Engineer: The target is LURP-one-related family protein, from Mycoplasmatota.
Target sequence: MIKLYIPRKKFTFNHHADIIDVNEQVLYHFGTSFFKGRLSLIKNGKILYTANLKFNFRRTFEISQNGEIVCTVKAKSIFNPYDYYIESDLGDFLVVGKPRIEKFDIMDDHKLVLSVIKDTERKYAKIIEVDESHIAFLLMLMFTLIVAADYDPGLE
Starting binder sequence: SEVDKAIKRVLKQAAQHPPSIDLVQQVIDDIKAYLARHPDASEETKQKLRDLLQKMKAMKAALQ

Structure prediction before any mutation:
């Protein structure tokens, strides 16, 4: 697993974020047009993944790569828009912890593949540990879970 | 309450987009599961959920 970071500065997680390494080199960009329900992960100006909000009774995001759906993030019930199931042929993913407070792990068949933690030294907004074999997809899944769980029913 | 917000959201979304039978069935299943998990919910809450359940069952029947 490698460590990646999200800078503290003027970033709010729901808009735009740089994802940087230990040398503060920008590796990825996360963008959201949440009003339209679209999320993007970008590297070197190229969109690697998108996530689109569907109009479903259970709140649902579909993650796509090259126009093909590779993962679905679906609320566990119409009465619980804060907890989500992950459905994907890429793995048996499970969320452990609380995406709503951005403190959680992603497991793949009992293996830890991503962890989000607060920086106790307050140098960064977030510290991410991620498995190297599917880094971009796992980052996209992490962002999608965080955006999905930051649901405000008062805005509907 | 969270139940009131969920009911309002379901009815608003159903009015905006014709749902599939599968999506209607998901709502039916969620209501039944909620009632089974919350036997101590207020009678007002239970009645609101029974009313929504009947609306969803009627919608499912109309789509078949």
């Amino acid at each position: 697993m490698i460590k990646l970071y999200i800078p503290r500065k003027k970033f709010t997680f729901n808009h735009h974020a740089d994802i940087i390494d230990v040398n503060e080199q920008v590796l990825y960009h996360f963008g959201t047009s949440f009003f339209k329900g679209r999320l993007s992960l970008i590297k070197n100006g190229k969109i690697l993944y998108t996530a689109n909000l569907k109009f479903n009774f259970r709140r649902t995001f579909e993650i796509s790569q090259n126009g093909e759906i590779v993962c679905t993030v679906k609320a566990k019930s119409i009465f619980n828009p804060y907890d989500y199931y992950i459905e994907s042929d890429l793995g048996d993913f499970l969320v452990v912890g609380k995406p709503r407070i951005e403190k959680f792990d992603i497991m793949d068949d009992h293996k830890l593949v991503l962890s989000v933690i607060k920086d106790t030294e307050r140098k960064y907004a977030k510290i991410i540990e991620v498995d190297e074999s599917h880094i971009a997809f796992l980052l996209m899944l992490m962002f999608t879970l965080i955006v999905a769980a930051d649901y405000d029913p008062g805005l509907e | 309450s969270e139940v009131d917000k969920a009911i309002k959201r379901v009815l608003k979304q159903a009015a905006q987009h014709p749902p599939s039978i599968d999506l209607v069935q998901q709502v039916i299943d969620d209501i039944k599961a909620y009632l089974a998990r919350h036997p101590d919910a207020s009678e007002e809450t239970k009645q609101k959920l029974r009313d929504l359940l009947q609306k969803m069952k009627a919608m499912k029947a109309a789509l078949q």

Analyst: Structures and outcomes here are computed, not measured: a structure prediction model's interface score is the basis for judging what each sequence change does.

Engineer: The first step pairs two substitutions, alanine 14 to methionine in helix 1 and tyrosine 34 to isoleucine in helix 2. Gain, loss or neutral for predicted binding?

Analyst: In the starting design, the binder's Ala14 packs against the target's Phe57, and its Tyr34 against the target's Phe79. The call is a predicted loss, so the starting design remains the incumbent. The model settles on no reliable placement for either new side chain. Losing an aromatic partner for Phe79 may contribute, but the two substitutions aren't separated.

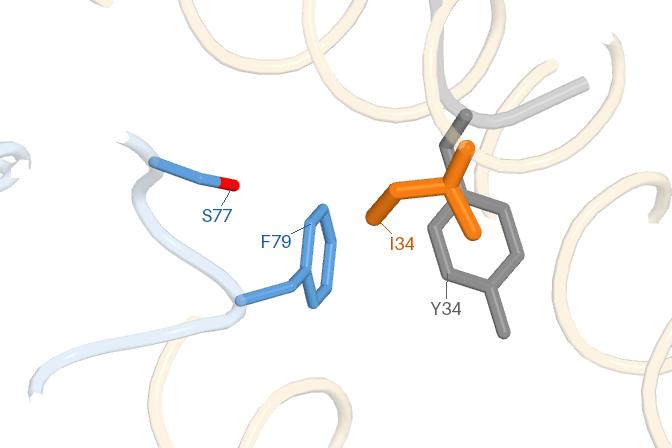
Tyrosine 34 to isoleucine, with the old side chain in gray, the new one in orange and the target's Ser77 and Phe79 in blue. Here and below, any dashes link polar atoms that lie close in one sampled model; the description keeps to bonds found in a majority of the models.

Engineer: Next, glutamine 26 to glutamate in helix 2. Can that variant out-bind the incumbent in the predictions?

Analyst: Gln26 makes only marginal contact with the target's Arg58 and Lys74. Yes, it is predicted to bind better, and Glu26 is carried forward. The new side chain forms a salt bridge with Lys74. The likely reason is charge: an acid suits a spot beside two basic residues better than a neutral amide does.

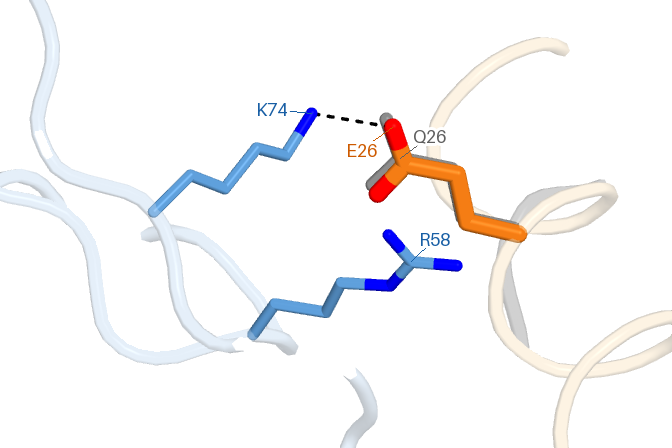
Glutamine 26 to glutamate, beside the target's Arg58 and Lys74.

Engineer: With Glu26 in place, take valine 10 to methionine, in helix 1. Is it worth synthesizing, going by predicted affinity?

Analyst: Val10 packs on the target's Phe57. No, it is predicted to bind worse, and valine stays. Met10 still packs on Phe57, so the listed contacts don't explain the drop. Keeping a contact by name evidently doesn't guarantee keeping its value.

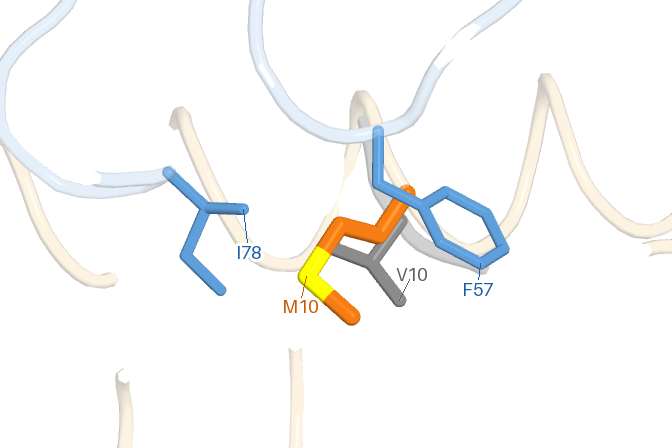
Valine 10 to methionine, near the target's Phe57 and Ile78.

Engineer: Now aspartate 30 to glutamate, in helix 2. The charge is the same and the side chain slightly longer. Is the result predicted to be a weaker binder?

Analyst: Asp30 is busy: it forms a salt bridge with the target's Arg58, hydrogen-bonds to the backbone of Ile78, and packs against Ser77, Ile78 and Phe79. Yes, the variant is predicted to be far weaker, and aspartate stays. The model finds no dependable position for Glu30. Since charge is unchanged, the extra length is the likely problem.

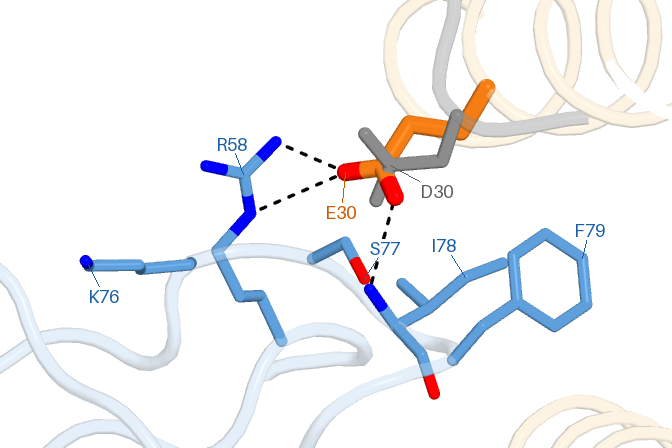
Aspartate 30 to glutamate, with the target's Arg58, Lys76, Ser77, Ile78 and Phe79.

Engineer: Lysine 32 to glutamate, also in helix 2, reverses a charge. Which is predicted to bind more tightly, this variant or the incumbent?

Analyst: Lys32 has no lasting contact with the target. Neither is predicted to be tighter; they look equivalent, so the incumbent is unchanged. Glu32 doesn't touch the target either. Elsewhere, the binder's Arg9 picks up a salt bridge with the target's Glu156, yet this brings no visible benefit. Position 32 probably lies outside the working interface.

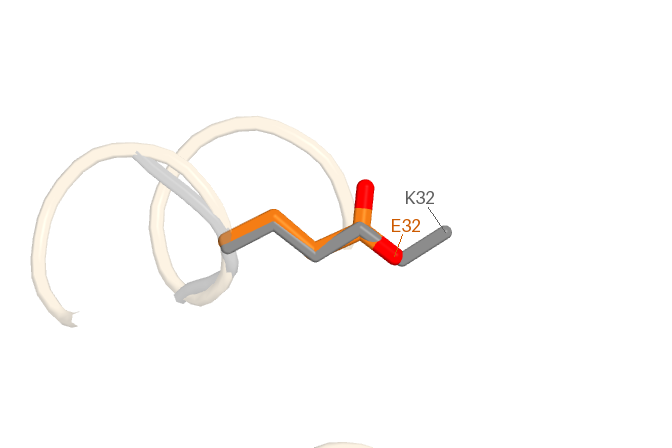
Lysine 32 to glutamate, where no target residue is close enough to be drawn.

Engineer: Over to helix 1, with lysine 8 to tyrosine. Does that weaken predicted binding?

Analyst: Lys8 makes no lasting contact with the target. No, binding is predicted to be about the same, and lysine stays. Tyr8 finds no stable partner either, so its aromatic ring likely has nothing to work on.

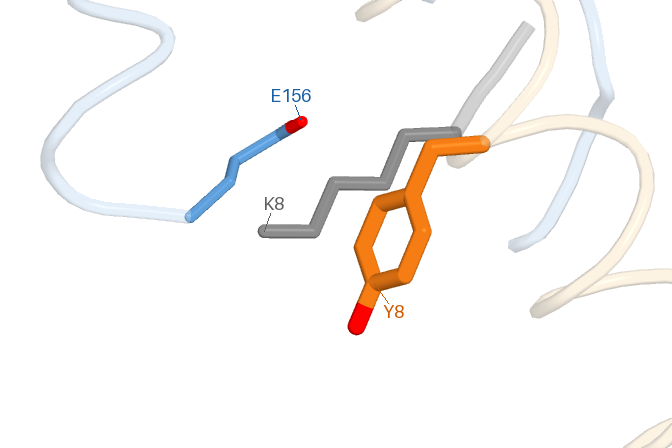
Lysine 8 to tyrosine, with the target's Glu156 nearby.

Engineer: Same position, but keeping the positive charge: lysine 8 to arginine. Gain, loss or neutral?

Analyst: The starting point is the same lysine, without a steady partner. Predicted neutral, and the incumbent holds. Arg8 doesn't form a lasting contact with the target, which likely explains why this basic side chain does no more than the other.

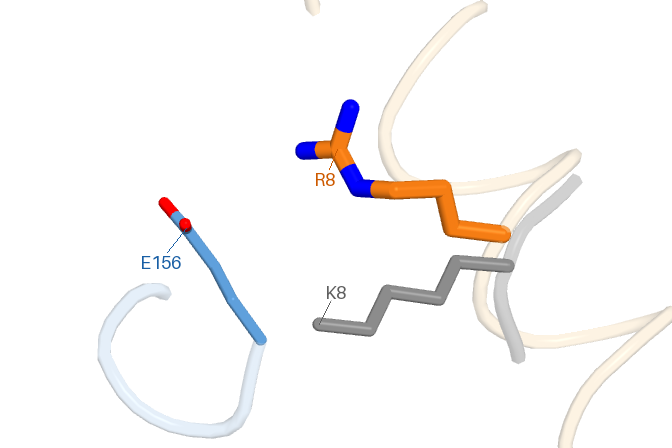
Lysine 8 to arginine, with the target's Glu156 nearby.

Engineer: And lysine 8 to glutamine, which drops the charge. Can it out-bind the incumbent, as far as the model can tell?

Analyst: Again, the lysine being replaced has no settled contact. No, the prediction is a tie, and lysine stays. Gln8 is equally unengaged. Aromatic, basic and neutral polar side chains all score alike here, which suggests that the position contributes little to predicted binding.

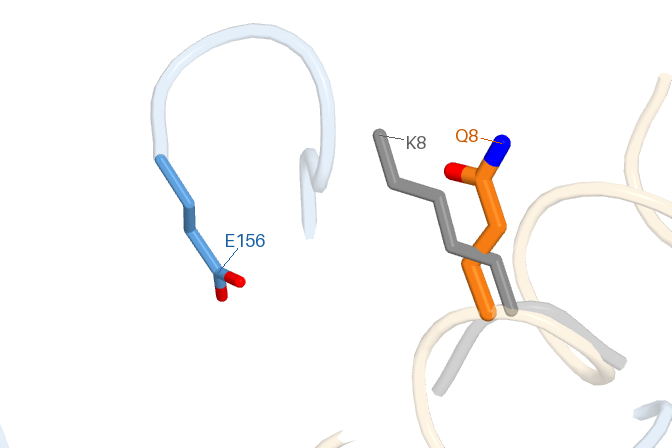
Lysine 8 to glutamine, with the target's Glu156 nearby.

Engineer: Leucine 23 to phenylalanine, in helix 2, adds an aromatic ring. Do the predictions make it worth synthesizing?

Analyst: Leu23 packs on the target's Asn56 and Phe57. No, it probably binds worse by this prediction, and leucine stays. Phe23 keeps Phe57 but loses Asn56. Arg9 now packs on Phe57, while Val10, Ala14 and Pro19 all lose their contact with it. The bulkier ring likely disturbs packing that several binder residues share.

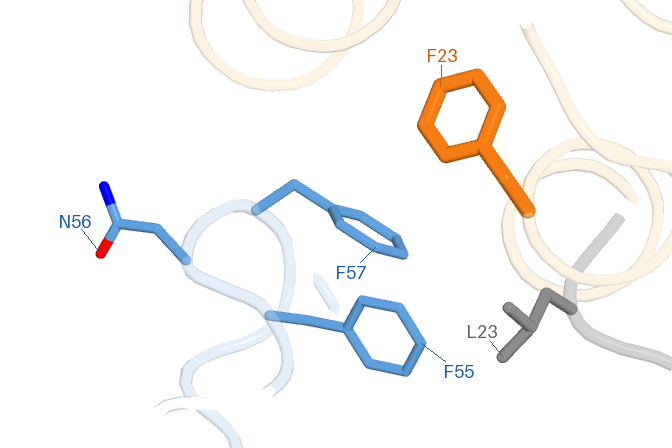
Leucine 23 to phenylalanine, around the target's Phe55, Asn56 and Phe57.

Engineer: The next step combines lysine 5 to glutamine, in helix 1, with proline 19 to lysine, in the loop after it. Is the pair predicted to make a weaker binder?

Analyst: Lys5 packs on the target's Pro153, and Pro19 on Phe57. Yes, far weaker, according to the prediction, and neither substitution is kept. Neither new residue gets a trustworthy placement. Putting a charged side chain where an apolar one met Phe57 may hurt, but the pair can't be divided into separate costs.

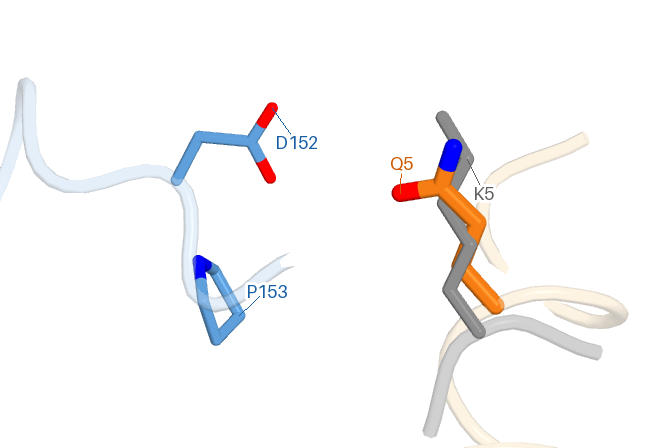
Lysine 5 to glutamine, near the target's Asp152 and Pro153.

Engineer: Another pair: arginine 9 to glutamate in helix 1 and aspartate 30 to threonine in helix 2. Which is predicted to be tighter, the variant or the incumbent?

Analyst: Arg9 hydrogen-bonds to the backbone of the target's Ile78 and to Tyr151. Asp30 has the Arg58 salt bridge, the Ile78 backbone hydrogen bond and the packing described earlier. The incumbent is predicted to be tighter by a wide margin, so both residues stay. The model places neither replacement with confidence. Threonine can't supply the negative charge that pairs with Arg58, a plausible part of the loss, though the share of each substitution is unknown.

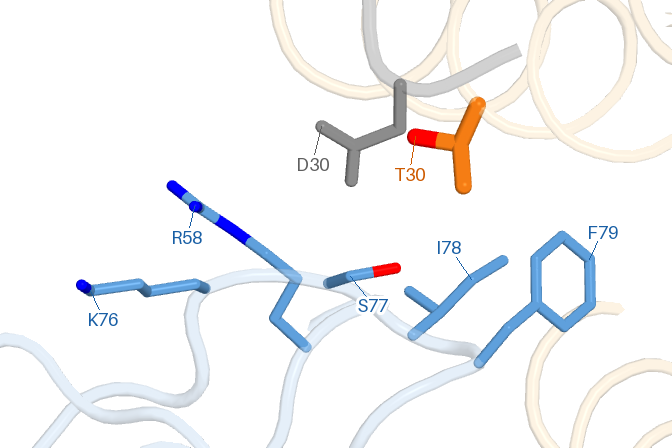
Aspartate 30 to threonine, with the target's Arg58, Lys76, Ser77, Ile78 and Phe79.

Engineer: Glutamate 2 to serine together with alanine 6 to glycine, both in helix 1. Does this weaken predicted binding?

Analyst: Glu2 hydrogen-bonds to the target's Tyr82, and Ala6 packs on Phe79. Yes, severely, in the model's estimate, and both originals stay. No clear contact emerges for Ser2 or Gly6. Both replacements are smaller, so reduced reach and packing are likely factors, but the two effects remain entangled.

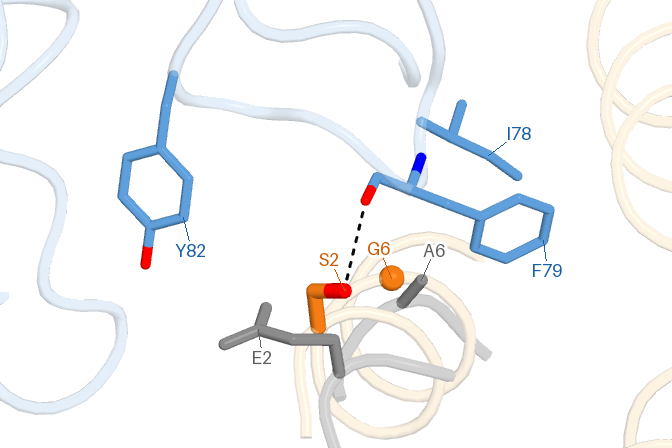
Glutamate 2 to serine and alanine 6 to glycine, near the target's Ile78, Phe79 and Tyr82.

Engineer: Arginine 9 to tryptophan, on its own this time. Gain, loss or neutral?

Analyst: The arginine's hydrogen bonds to Tyr151 and the Ile78 backbone are at stake. Predicted loss, and arginine stays. Trp9 packs on the target's Leu53, Phe57 and Arg59 and hydrogen-bonds to the backbone of Asn56 and Phe57. That is a well-connected residue, so the contacts don't readily explain why it scores worse.

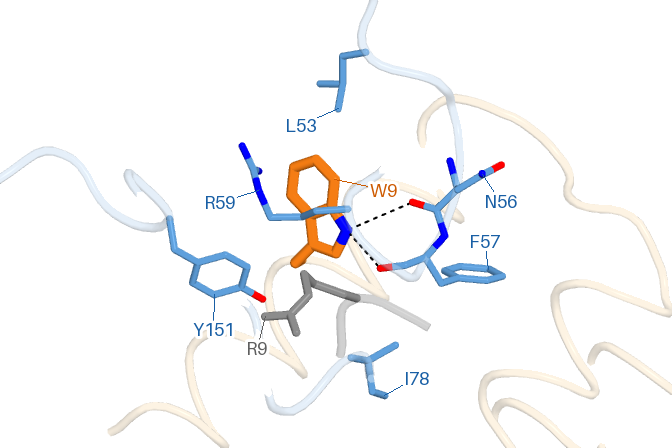
Arginine 9 to tryptophan, among the target's Leu53, Asn56, Phe57, Arg59, Ile78 and Tyr151.

Engineer: Two more in helix 1: glutamate 2 to arginine and glutamine 13 to methionine. Can this variant out-bind the incumbent in the predictions?

Analyst: Glu2 has its hydrogen bond to Tyr82, and Gln13 packs on Phe57. Yes, the pair is predicted to bind better, and both substitutions are carried forward. Arg2 packs on Tyr82 but sits near the target's Arg100, a like charge. Met13 reaches Phe55, Asn56 and Phe57. Arg9 shifts its hydrogen bonding from the Ile78 backbone to that of Asn56 and Phe57, and Glu26 now also packs on Arg58. Methionine's broader apolar contact is a likely help, but the pair shares the credit.

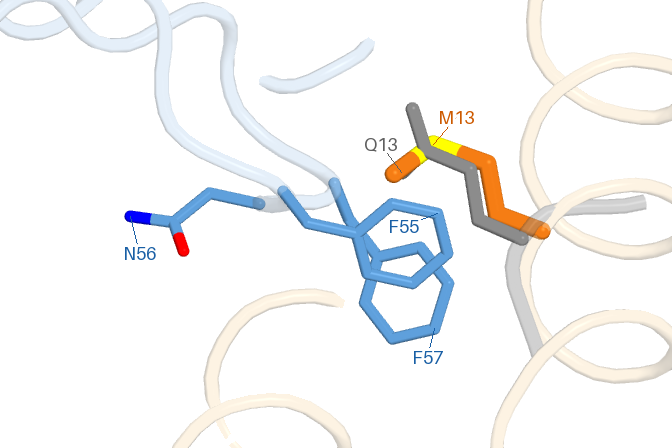
Glutamine 13 to methionine, against the target's Phe55, Asn56 and Phe57.

Engineer: From that new incumbent, methionine 13 to glutamate. Worth synthesizing, on predicted affinity?

Analyst: Met13 is the residue spanning Phe55, Asn56 and Phe57. No, it is predicted to bind far worse, and methionine stays. Glu13 keeps only Phe57. Lys5 loses Pro153, Arg9 ends up near the like-charged Arg59, and Val10 gains Ile78. A charged group is likely a poor match for a surface rich in phenylalanine.

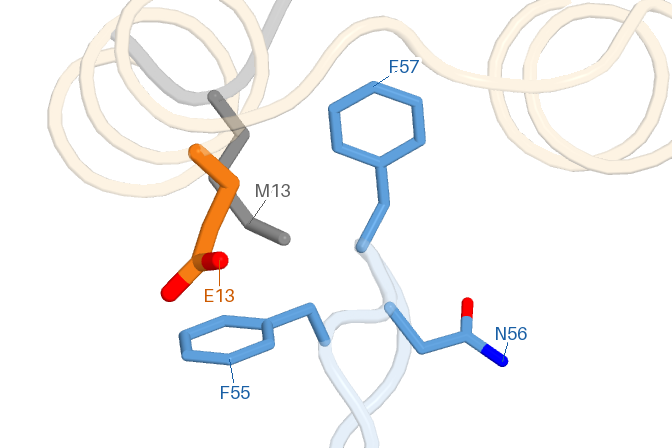
Methionine 13 to glutamate, against the target's Phe55, Asn56 and Phe57.

Engineer: Back to helix 2 for leucine 23 to asparagine, a polar side chain in an apolar one's place. Is it predicted to make a weaker binder?

Analyst: Leu23 packs on Asn56 and Phe57. No, a stronger one, by prediction, and Asn23 is carried forward. It keeps both packing contacts and adds a hydrogen bond to the backbone of Phe57. That added polar link, at no cost in listed packing, is the likely reason.

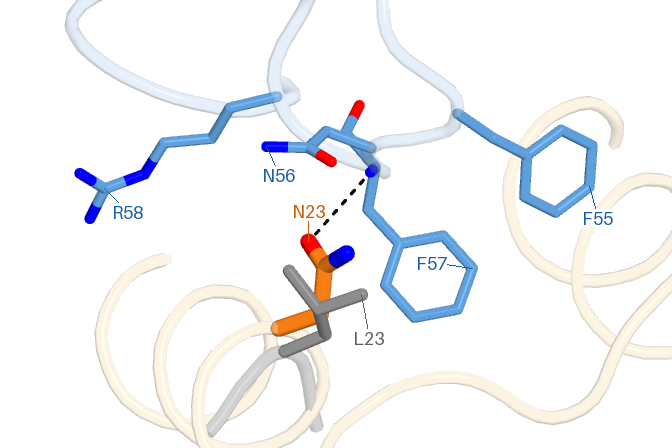
Leucine 23 to asparagine, with the target's Phe55, Asn56, Phe57 and Arg58.

Engineer: So which design is best overall?

Analyst: The one just reached, carrying Arg2, Met13, Asn23 and Glu26. It is predicted to be far better than the starting design.
Final binder sequence: SRVDKAIKRVLKMAAQHPPSIDNVQEVIDDIKAYLARHPDASEETKQKLRDLLQKMKAMKAALQ

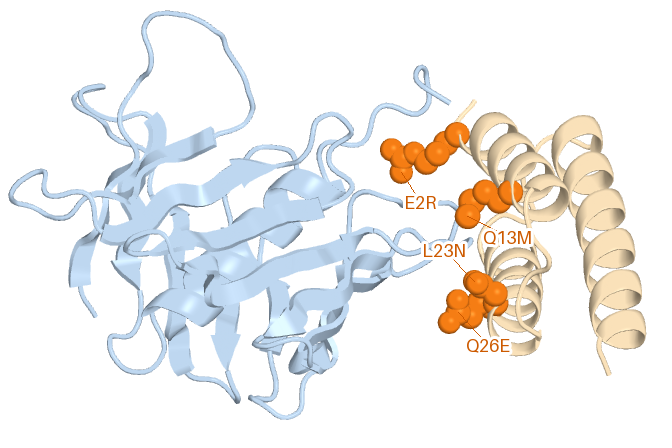
The whole final complex, with the target in pale blue, the binder in pale orange and the side chains that differ from the start as orange spheres.

Engineer: What does this target want from a binder?

Analyst: The predictions favor apolar side chains of fitting size around two phenylalanines. Val10, Met13, Ala14 and Pro19 serve Phe57; Val3, Ala6, Ile31, Tyr34 and Leu49 serve Phe79. Bigger isn't reliably better: methionine at 10 and phenylalanine at 23 both score worse. At 13, methionine is strongly favored over glutamate.

Polar groups pay where they have a definite partner. Position 30 wants aspartate, for Arg58 and the Ile78 backbone; even glutamate is too much of a change. Position 26 favors glutamate, facing Lys74. Position 23 favors asparagine, which combines packing with a backbone hydrogen bond. Position 9 favors arginine over tryptophan, for reasons the contacts leave open.

Some lessons stay tentative. Changes at 2, 5, 6, 14, 19 and 34 were only tried in pairs, so their separate effects are unknown; caution favors keeping Lys5, Ala6, Ala14, Pro19 and Tyr34. Positions 8 and 32 tolerate every substitution tried, so they look like poor places to seek a predicted gain.